Interviewer: What is the target, and where does the binder sit?

Designer: It is an Ohr family peroxiredoxin from Roseobacteraceae, possibly just one domain. The site spans a glycine-rich loop, a short helical stretch with exposed hydrophobic and acidic side chains, and a neighbouring strand patch.

Interviewer: Here is the target sequence: MSALEPAIYITTATASGGRAGRVSTADGTLDLDLVMPSAVYDMLPEEMQEAPASSDRARVDPEMLFAAGYAGCFISALRYTALSMGVDASKASVASSVALKPGSDGAAFKLGVRLEVDLPDINKETGQKIVDGAHKICPYSAAVRNNIDVDLALK

And here is the starting design, a helical minibinder of 94 residues: NRRDEMIDRLTLGQLVLVATLMADYMLSMIERSGSDDASARALRAAIGEMAQADYSDPGGKARLRRAVDERFANFRTFLRANGQYNEEAARRSQ

Here is the predicted structure of the unmutated complex.
Amino acid sequence: MSALEPAIYITTATASGGRAGRVSTADGTLDLDLVMPSAVYDMLPEEMQEAPASSDRARVDPEMLFAAGYAGCFISALRYTALSMGVDASKASVASSVALKPGSDGAAFKLGVRLEVDLPDINKETGQKIVDGAHKICPYSAAVRNNIDVDLALK
Amino acid sequence: NRRDEMIDRLTLGQLVLVATLMADYMLSMIERSGSDDASARALRAAIGEMAQADYSDPGGKARLRRAVDERFANFRTFLRANGQYNEEAARRSQ
Repeated sequence: MSALEPAIYITTATASGGRAGRVSTADGTLDLDLVMPSAVYDMLPEEMQEAPASSDRARVDPEMLFAAGYAGCFISALRYTALSMGVDASKASVASSVALKPGSDGAAFKLGVRLEVDLPDINKETGQKIVDGAHKICPYSAAVRNNIDVDLALK
Repeated sequence: NRRDEMIDRLTLGQLVLVATLMADYMLSMIERSGSDDASARALRAAIGEMAQADYSDPGGKARLRRAVDERFANFRTFLRANGQYNEEAARRSQ
């Protein structure tokens, strides 16, 4: 059966072109220009770089989208886990850092992730249980488990 | 210059990643232009040649670095032919 079934929610994004292309969701909620990471783009000679943007669409790289999605997923998982423990995590924040890395066998490239969690007014022992619980239930964590390195850090 | 220093410090794996991203960017720029002139065809062919080569041998990093420089030259020609080369920036860097 299809990888999409059973599901209560399906969303679709379509990309065209490449690192000077575009990605959008079917409903138009996201409509973005795709770019190279700035660190790579800056290696182009300046005379070969584009003039300031000719469109009003935000410019993102795929790595930004992964980082934003993971942070958004993880903060929801944190808040749910805390609630199940009777703890108020309404002040929580998550910083997701995503590294684009060479692959180990040269045939593939890979991601690395660091999630930095801030849980104000929650002691470290309780906070660590919340972080660990969030990592168990977050769909992004489940999608990458046993595949890429994900560092979890509690501030 | 500073860009050359940045590229020269990369490991082979990092350079392969960089070259792959730049190749895709350059192909995407050809597609956006709608151009199929001699410069666009030459750049596309050059990218294909770079993508098909194997750089895993001891001299491979140096060959890839040279291939990247050659793609910069191919890209410059394409950008000039299509009115997208920043001549003012070129004068400043001289």

How certain are the results?

Designer: Every structure and outcome here is a model's prediction, plausible but untested by experiment. Each trial is compared with the parent sequence, the best design up to that point.

Interviewer: We begin with Y25M/S28V. In binder helix 2, Tyr25 lies against the target's Arg19, Ala20, Met36, Tyr41 and Leu44 and hydrogen-bonds to Glu50. Ser28 hydrogen-bonds to the target backbone at Gly18 and Ala20. What happens?

Designer: Computed binding goes down sharply, and no reliable complex emerges. Neither new side chain has a hydroxyl, so lost hydrogen bonds probably contribute, along with the missing ring.

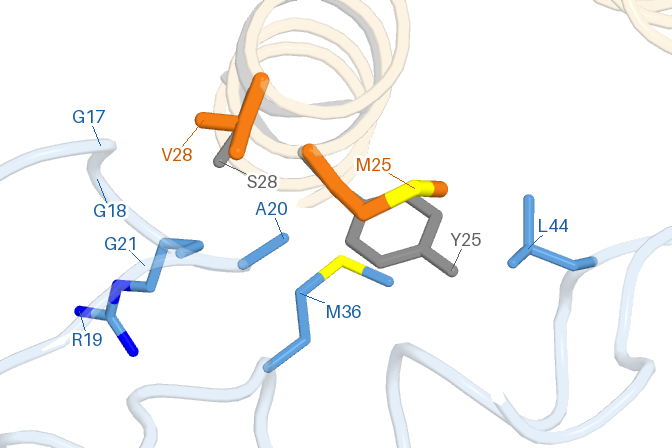
Y25M/S28V beside target Gly17 to Gly21, Met36 and Leu44, with old side chains gray, new ones orange and target residues blue. Dashes in these pictures mark polar contacts in a single prediction; the text counts only contacts that most of the models share.

Interviewer: What about Q14E/Y25L/R32K? Besides Tyr25, this changes the binder's Gln14, which grazes target Pro102, and Arg32, which meets target Ala20 and forms a salt bridge with Glu50.

Designer: It is predicted to bind more weakly. Glu14 rests on target Pro102 and Lys32 hydrogen-bonds to the Ala20 backbone, but Leu25 reaches only Met36. Both positions 25 and 32 lose their links to target Glu50, a likely cost.

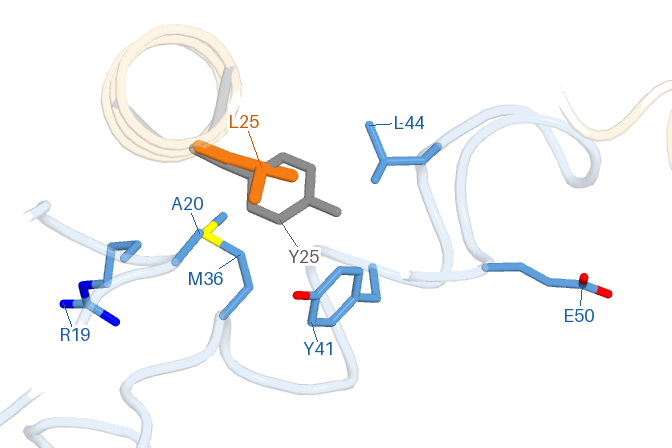
Y25L with target Arg19, Ala20, Met36, Tyr41, Leu44 and Glu50.

Interviewer: And D4S/V16F? The binder's Asp4 has no lasting target contact, while Val16 just brushes target Phe109.

Designer: This variant is predicted to bind more tightly and becomes the parent sequence. Ser4 stays off the target, while Phe16 settles against target Phe109. The larger ring plausibly closes a gap, though the two mutations aren't separated.

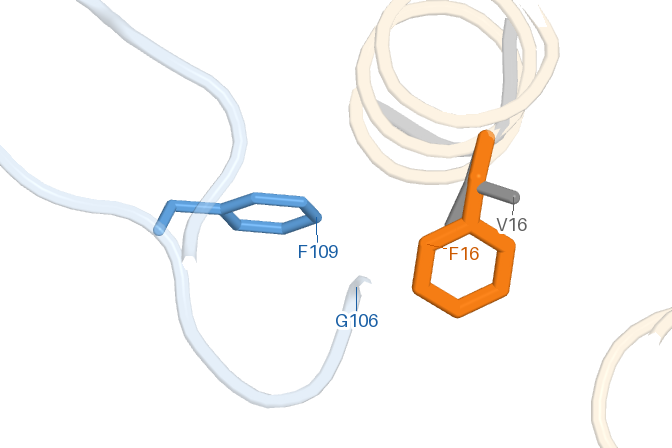
V16F near target Gly106 and Phe109.

Interviewer: How does T20V/E31K fare? Binder Thr20 rests on target Phe109, and Glu31 only skims target Gly17.

Designer: Computed binding goes down. Val20 keeps the contact, and Lys31 makes no steady one. So little changes that the contacts don't explain the drop.

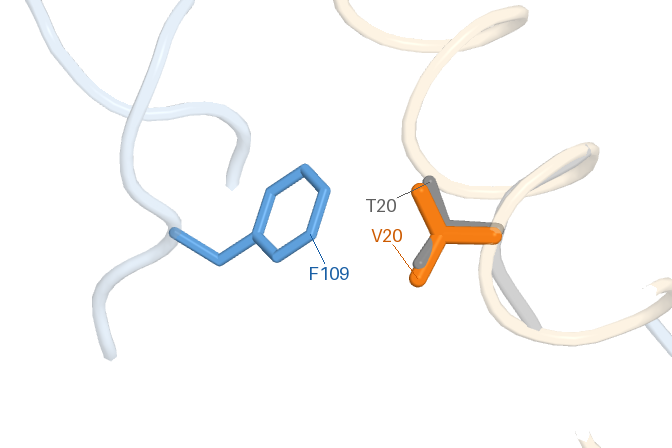
T20V beside target Phe109.

Interviewer: Take I7L/E31F/Y85L. Binder Ile7 touches target Met43, Glu31 again skims Gly17, and Tyr85, in a binder loop, leans on target Glu47.

Designer: Computed binding goes up, and all three mutations carry forward. The leucines keep the old partners, Phe31 lies on target Gly17, and binder Arg76 gains a salt bridge with target Glu47. Glycine leaves its backbone exposed, which may suit a flat ring.

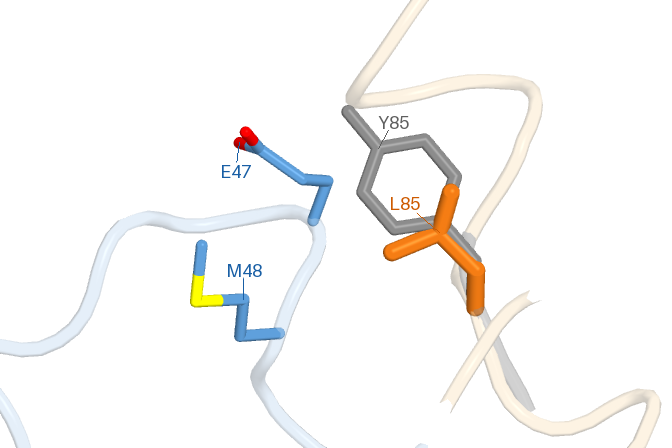
Y85L with target Glu47 and Met48.

Interviewer: Then M6R/M22F/M29R. Binder Met6 touches target Met43, Met22 sits among target Met36, Val40, Met43 and Leu44, and Met29 meets target Ala20 and Glu50.

Designer: The result is predicted to bind more tightly, making it the parent sequence. All three keep their partners. Arg6 adds a hydrogen bond to the target's Ala39 backbone, and Arg29 a salt bridge to Glu50. The arginines probably suit this acidic region, and Phe22 the hydrophobic cluster, but none can be credited alone.

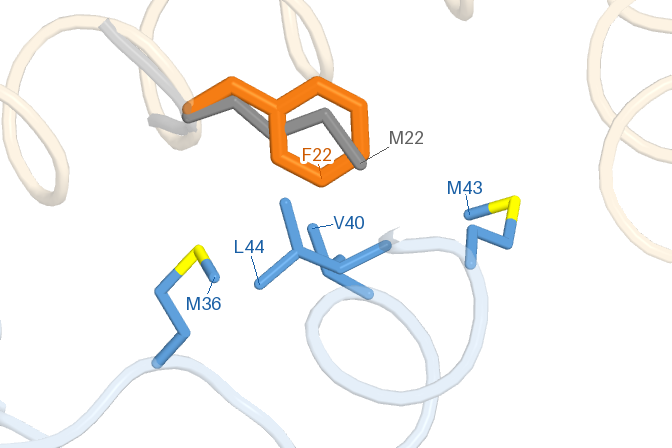
M22F among target Met36, Val40, Met43 and Leu44.

Interviewer: What comes of R32V/L79Y? Binder Arg32 now bonds to the target's Ala20 backbone as well as Glu50, and Leu79, in helix 4, presses on target Met48.

Designer: It is predicted to bind far more weakly, with no dependable placement on the target. Valine can make neither of arginine's polar links, and tyrosine may crowd target Met48.

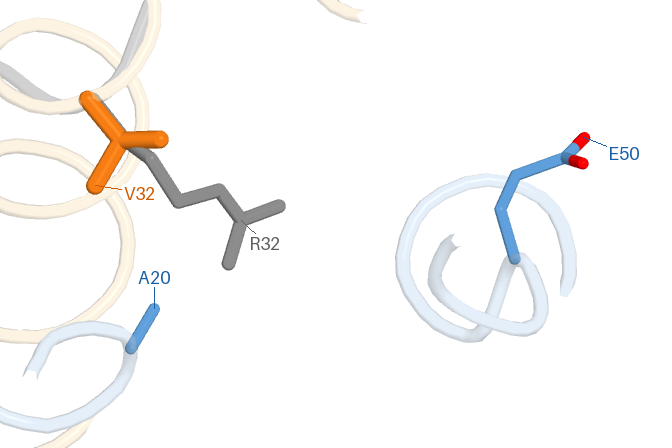
R32V near target Ala20 and Glu50.

Interviewer: Consider L7Q/F22A/R32F. Binder Leu7 touches target Met43, Phe22 occupies the hydrophobic cluster, and Arg32 links target Ala20 and Glu50.

Designer: Computed binding goes down steeply, and the model finds no convincing pose. Alanine probably leaves a hollow in the cluster, glutamine puts a polar group against target Met43, and phenylalanine cannot form the salt bridge.

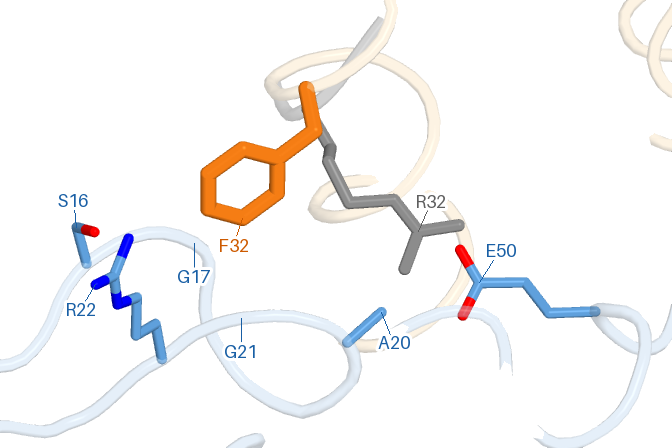
R32F with target Ser16, Gly17, Ala20, Gly21, Arg22 and Glu50.

Interviewer: And R6L/D24S? Binder Arg6 holds the target's Ala39 backbone and touches Met43. Asp24 lies against target Arg19 and hydrogen-bonds to its backbone.

Designer: This one is predicted to bind much more weakly. Leu6 has no steady contact, and Ser24 only grazes the target loop. Binder Tyr25 and Arg29 also lose their polar links to target Glu50, so removing these backbone anchors may disturb the wider interface.

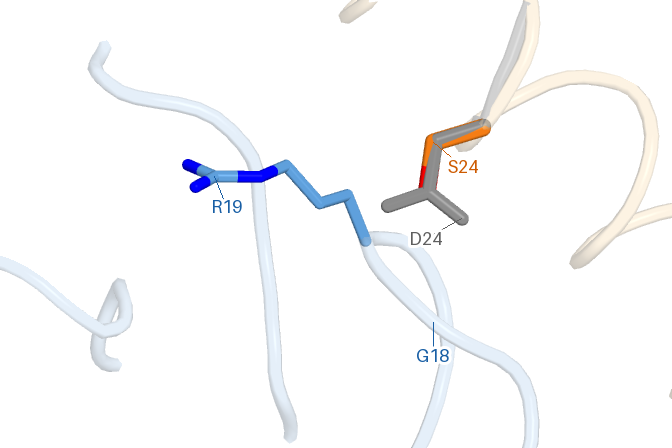
D24S beside target Gly18 and Arg19.

Interviewer: R6M/L85Y restores two starting residues, replacing Arg6, on target Ala39 and Met43, and Leu85, on target Glu47. With what effect?

Designer: Computed binding goes down a long way. Met6 still touches target Met43 and Tyr85 still touches Glu47, but the Ala39 hydrogen bond goes, as does binder Tyr25's bond to target Glu50. At least one of the earlier mutations at these positions seems to matter in this parent sequence.

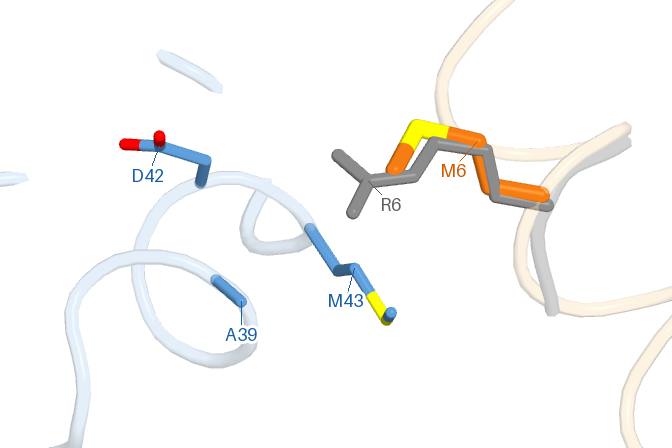
R6M with target Ala39, Asp42 and Met43.

Interviewer: How about R6I/T20L/A90R? Alongside Arg6 at target Ala39 and Met43, it changes Thr20, on target Phe109, and Ala90, on target Glu47.

Designer: It is predicted to bind far more weakly and has no trustworthy pose. Isoleucine cannot donate the hydrogen bond to target Ala39. The larger residues at 20 and 90 may also fit poorly, even with an acid beside the new arginine.

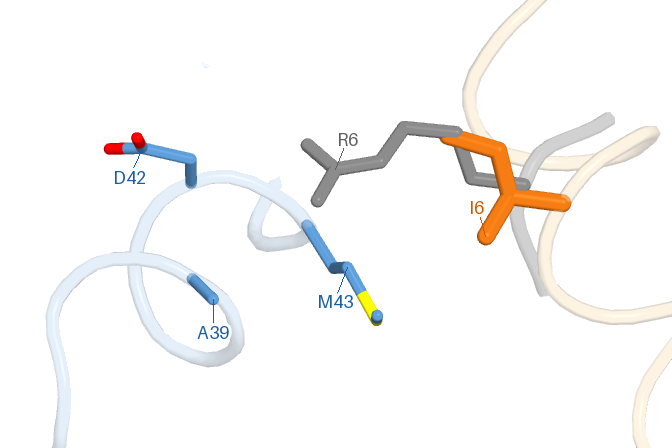
R6I near target Ala39, Asp42 and Met43.

Interviewer: Now R3E/F31L/F75T. Binder Arg3 hydrogen-bonds to the target backbone at Asp42 and Leu44 and touches Met43, Pro45 and Glu46. Phe31 covers target Gly17, and Phe75 meets target Met48.

Designer: Computed binding goes down. Glu3 retains only target Met43, Leu31 hardly reaches Gly17, and Thr75 still touches Met48. Glutamate cannot donate to backbone carbonyls and is probably unwelcome near the target's acids.

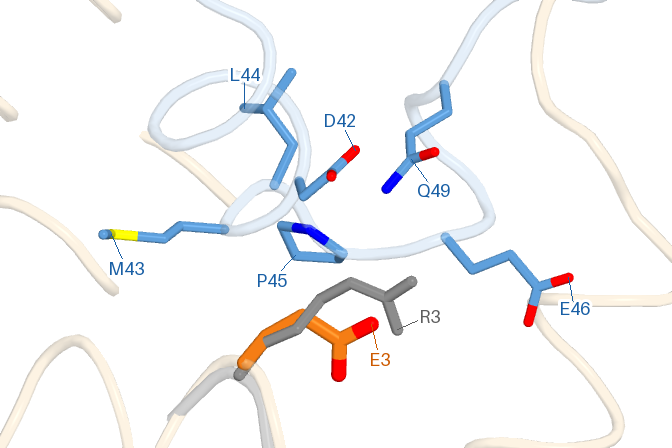
R3E beside target Asp42 to Glu46 and Gln49.

Interviewer: What of Y25R/A90V? Binder Tyr25 spans the target's loop and hydrophobic cluster while bonding to Glu50, and Ala90 touches target Glu47.

Designer: The variant is predicted to bind much more weakly, without a credible complex. Arginine could in principle pair with target Glu50, but like methionine and leucine it lacks tyrosine's ring and hydroxyl. That combination looks important, although Val90 may share the blame.

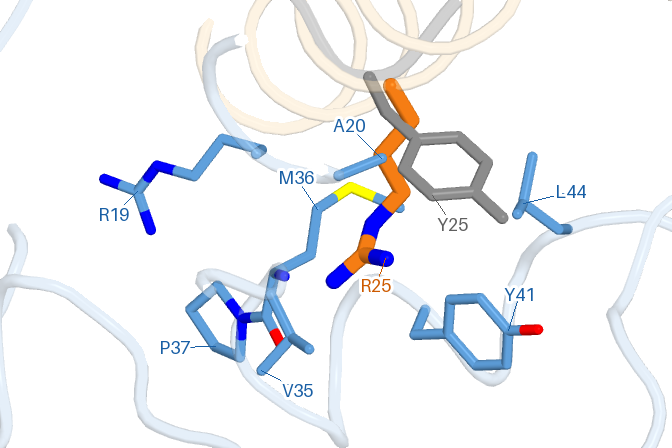
Y25R, overlaid on the parent's pose, with target Arg19, Ala20, Val35, Met36, Pro37, Tyr41 and Leu44.

Interviewer: And R6E/D24E/L85A? Binder Arg6 and Asp24 bond to the target backbone at Ala39 and Arg19, respectively, and Leu85 rests on target Glu47.

Designer: Computed binding goes down heavily. Glu24 preserves its hydrogen bond, but Glu6 scarcely meets target Met43 and Ala85 scarcely meets Glu47. Binder Tyr25 loses its bond to target Glu50. The contacts point more to positions 6 and 85 than to 24.

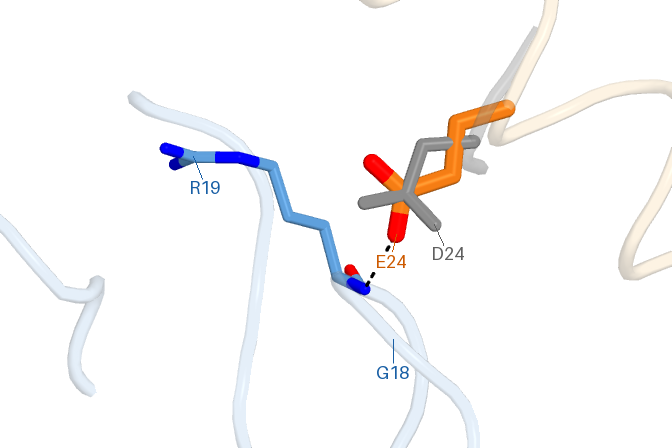
D24E beside target Gly18 and Arg19.

Interviewer: Take R6E/L85Y, again replacing Arg6 at target Ala39 and Met43, and Leu85 at target Glu47.

Designer: It too is predicted to bind far more weakly. Tyr85 keeps its contact, Glu6 only brushes target Met43, and Tyr25's bond to target Glu50 disappears. Hydrophobic and acidic replacements for Arg6 fare badly alike, suggesting its hydrogen bond matters, though it never changes alone.

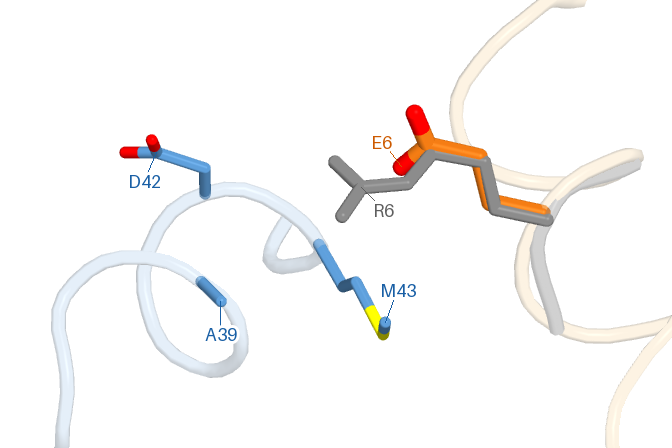
R6E with target Ala39, Asp42 and Met43.

Interviewer: What happens with R29N/A89Y? Binder Arg29 touches target Ala20 and pairs with Glu50, while Ala89, in helix 5, sits against target Glu46 and Glu47.

Designer: Computed binding goes down by a wide margin. Asn29 just grazes target Ala20, and Tyr89 touches only Glu46. Binder Arg92 loses its salt bridge to target Glu46, and Tyr25 its bond to Glu50. Asparagine is probably too short, and tyrosine may be too bulky.

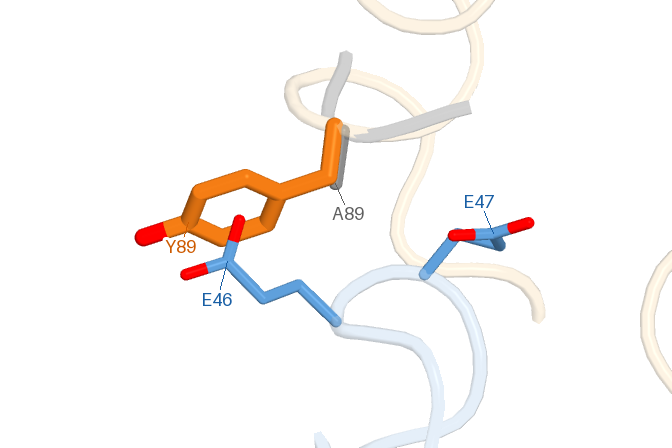
A89Y beside target Glu46 and Glu47.

Interviewer: And R29N/F75H/N86V? Binder Arg29 pairs with target Glu50, Phe75 touches target Met48, and Asn86 lies on target Glu47, with a hydrogen bond between their backbones.

Designer: This is predicted to bind much more weakly, and its placement is uncertain. Asn29 again cannot supply the salt bridge. Histidine is a more polar neighbour for target Met48, and branched valine might distort the binder loop.

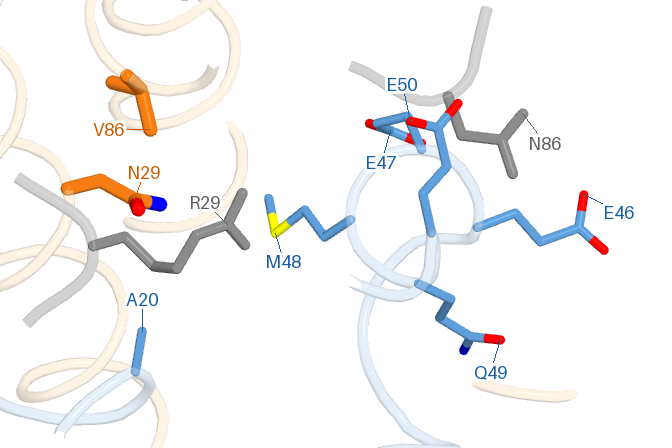
R29N and N86V with target Ala20 and Glu46 to Glu50.

Interviewer: How does F16Y/L21M do? In this parent sequence, binder Phe16 rests on target Ala108 and Leu21 on target Val40.

Designer: Computed binding goes down. Met21 reaches target Met36, Pro37, Val40 and Leu100, but Tyr16 has no steady contact and binder Phe31 leaves target Gly17. The added hydroxyl may suit this nonpolar patch poorly, and wider contact at position 21 doesn't appear to compensate.

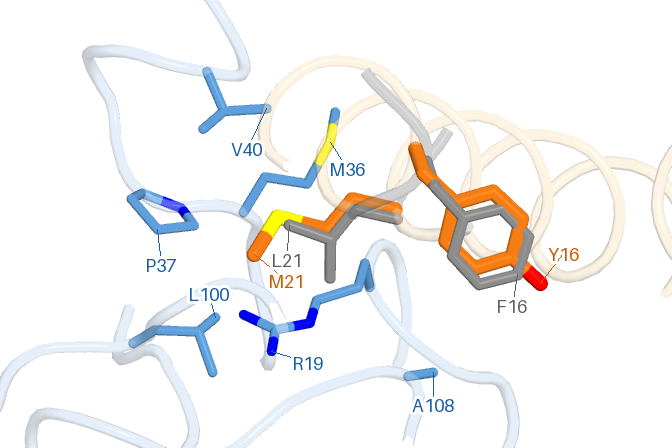
L21M and F16Y with target Arg19, Met36, Pro37, Val40, Leu100 and Ala108.

Interviewer: Which design is best overall?

Designer: The one carrying D4S/M6R/I7L/V16F/M22F/M29R/E31F/Y85L. It is predicted to bind far more tightly than the start, with a confidently modelled interface. Its sequence is: NRRSERLDRLTLGQLFLVATLFADYMLSRIFRSGSDDASARALRAAIGEMAQADYSDPGGKARLRRAVDERFANFRTFLRANGQLNEEAARRSQ

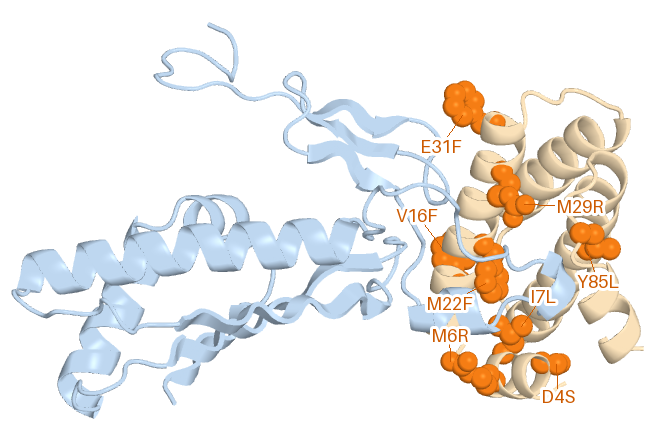
The final complex, with the target pale blue, the binder pale orange and side chains that differ from the start as orange spheres.

Interviewer: So what does this target want from a binder?

Designer: The predictions favor hydrophobic packing ringed by polar anchors, though mutations always come in groups, so individual roles are inferred. Binder helix 2 carries much of the interface. Phe22 fills the target's Met36, Val40, Met43 and Leu44 cluster, and Tyr25 supplies a ring plus a hydroxyl for target Glu50. Binder Asp24 and Ser28 hydrogen-bond to the glycine-rich loop, while Phe16 and Phe31 cover target Ala108 and Gly17.

Long, positive side chains are favored around the acidic stretch: binder Arg3 and Arg6 for the target backbone, and Arg29 and Arg32 for target Glu50. Binder Phe75 and Leu79 give target Met48 nonpolar partners, and Leu85 rests on target Glu47.

The predictions argue against acids at binder positions 3 and 6, shortening the arginines, replacing Tyr25, hollowing out position 22, and adding bulk at Ala89 or Ala90.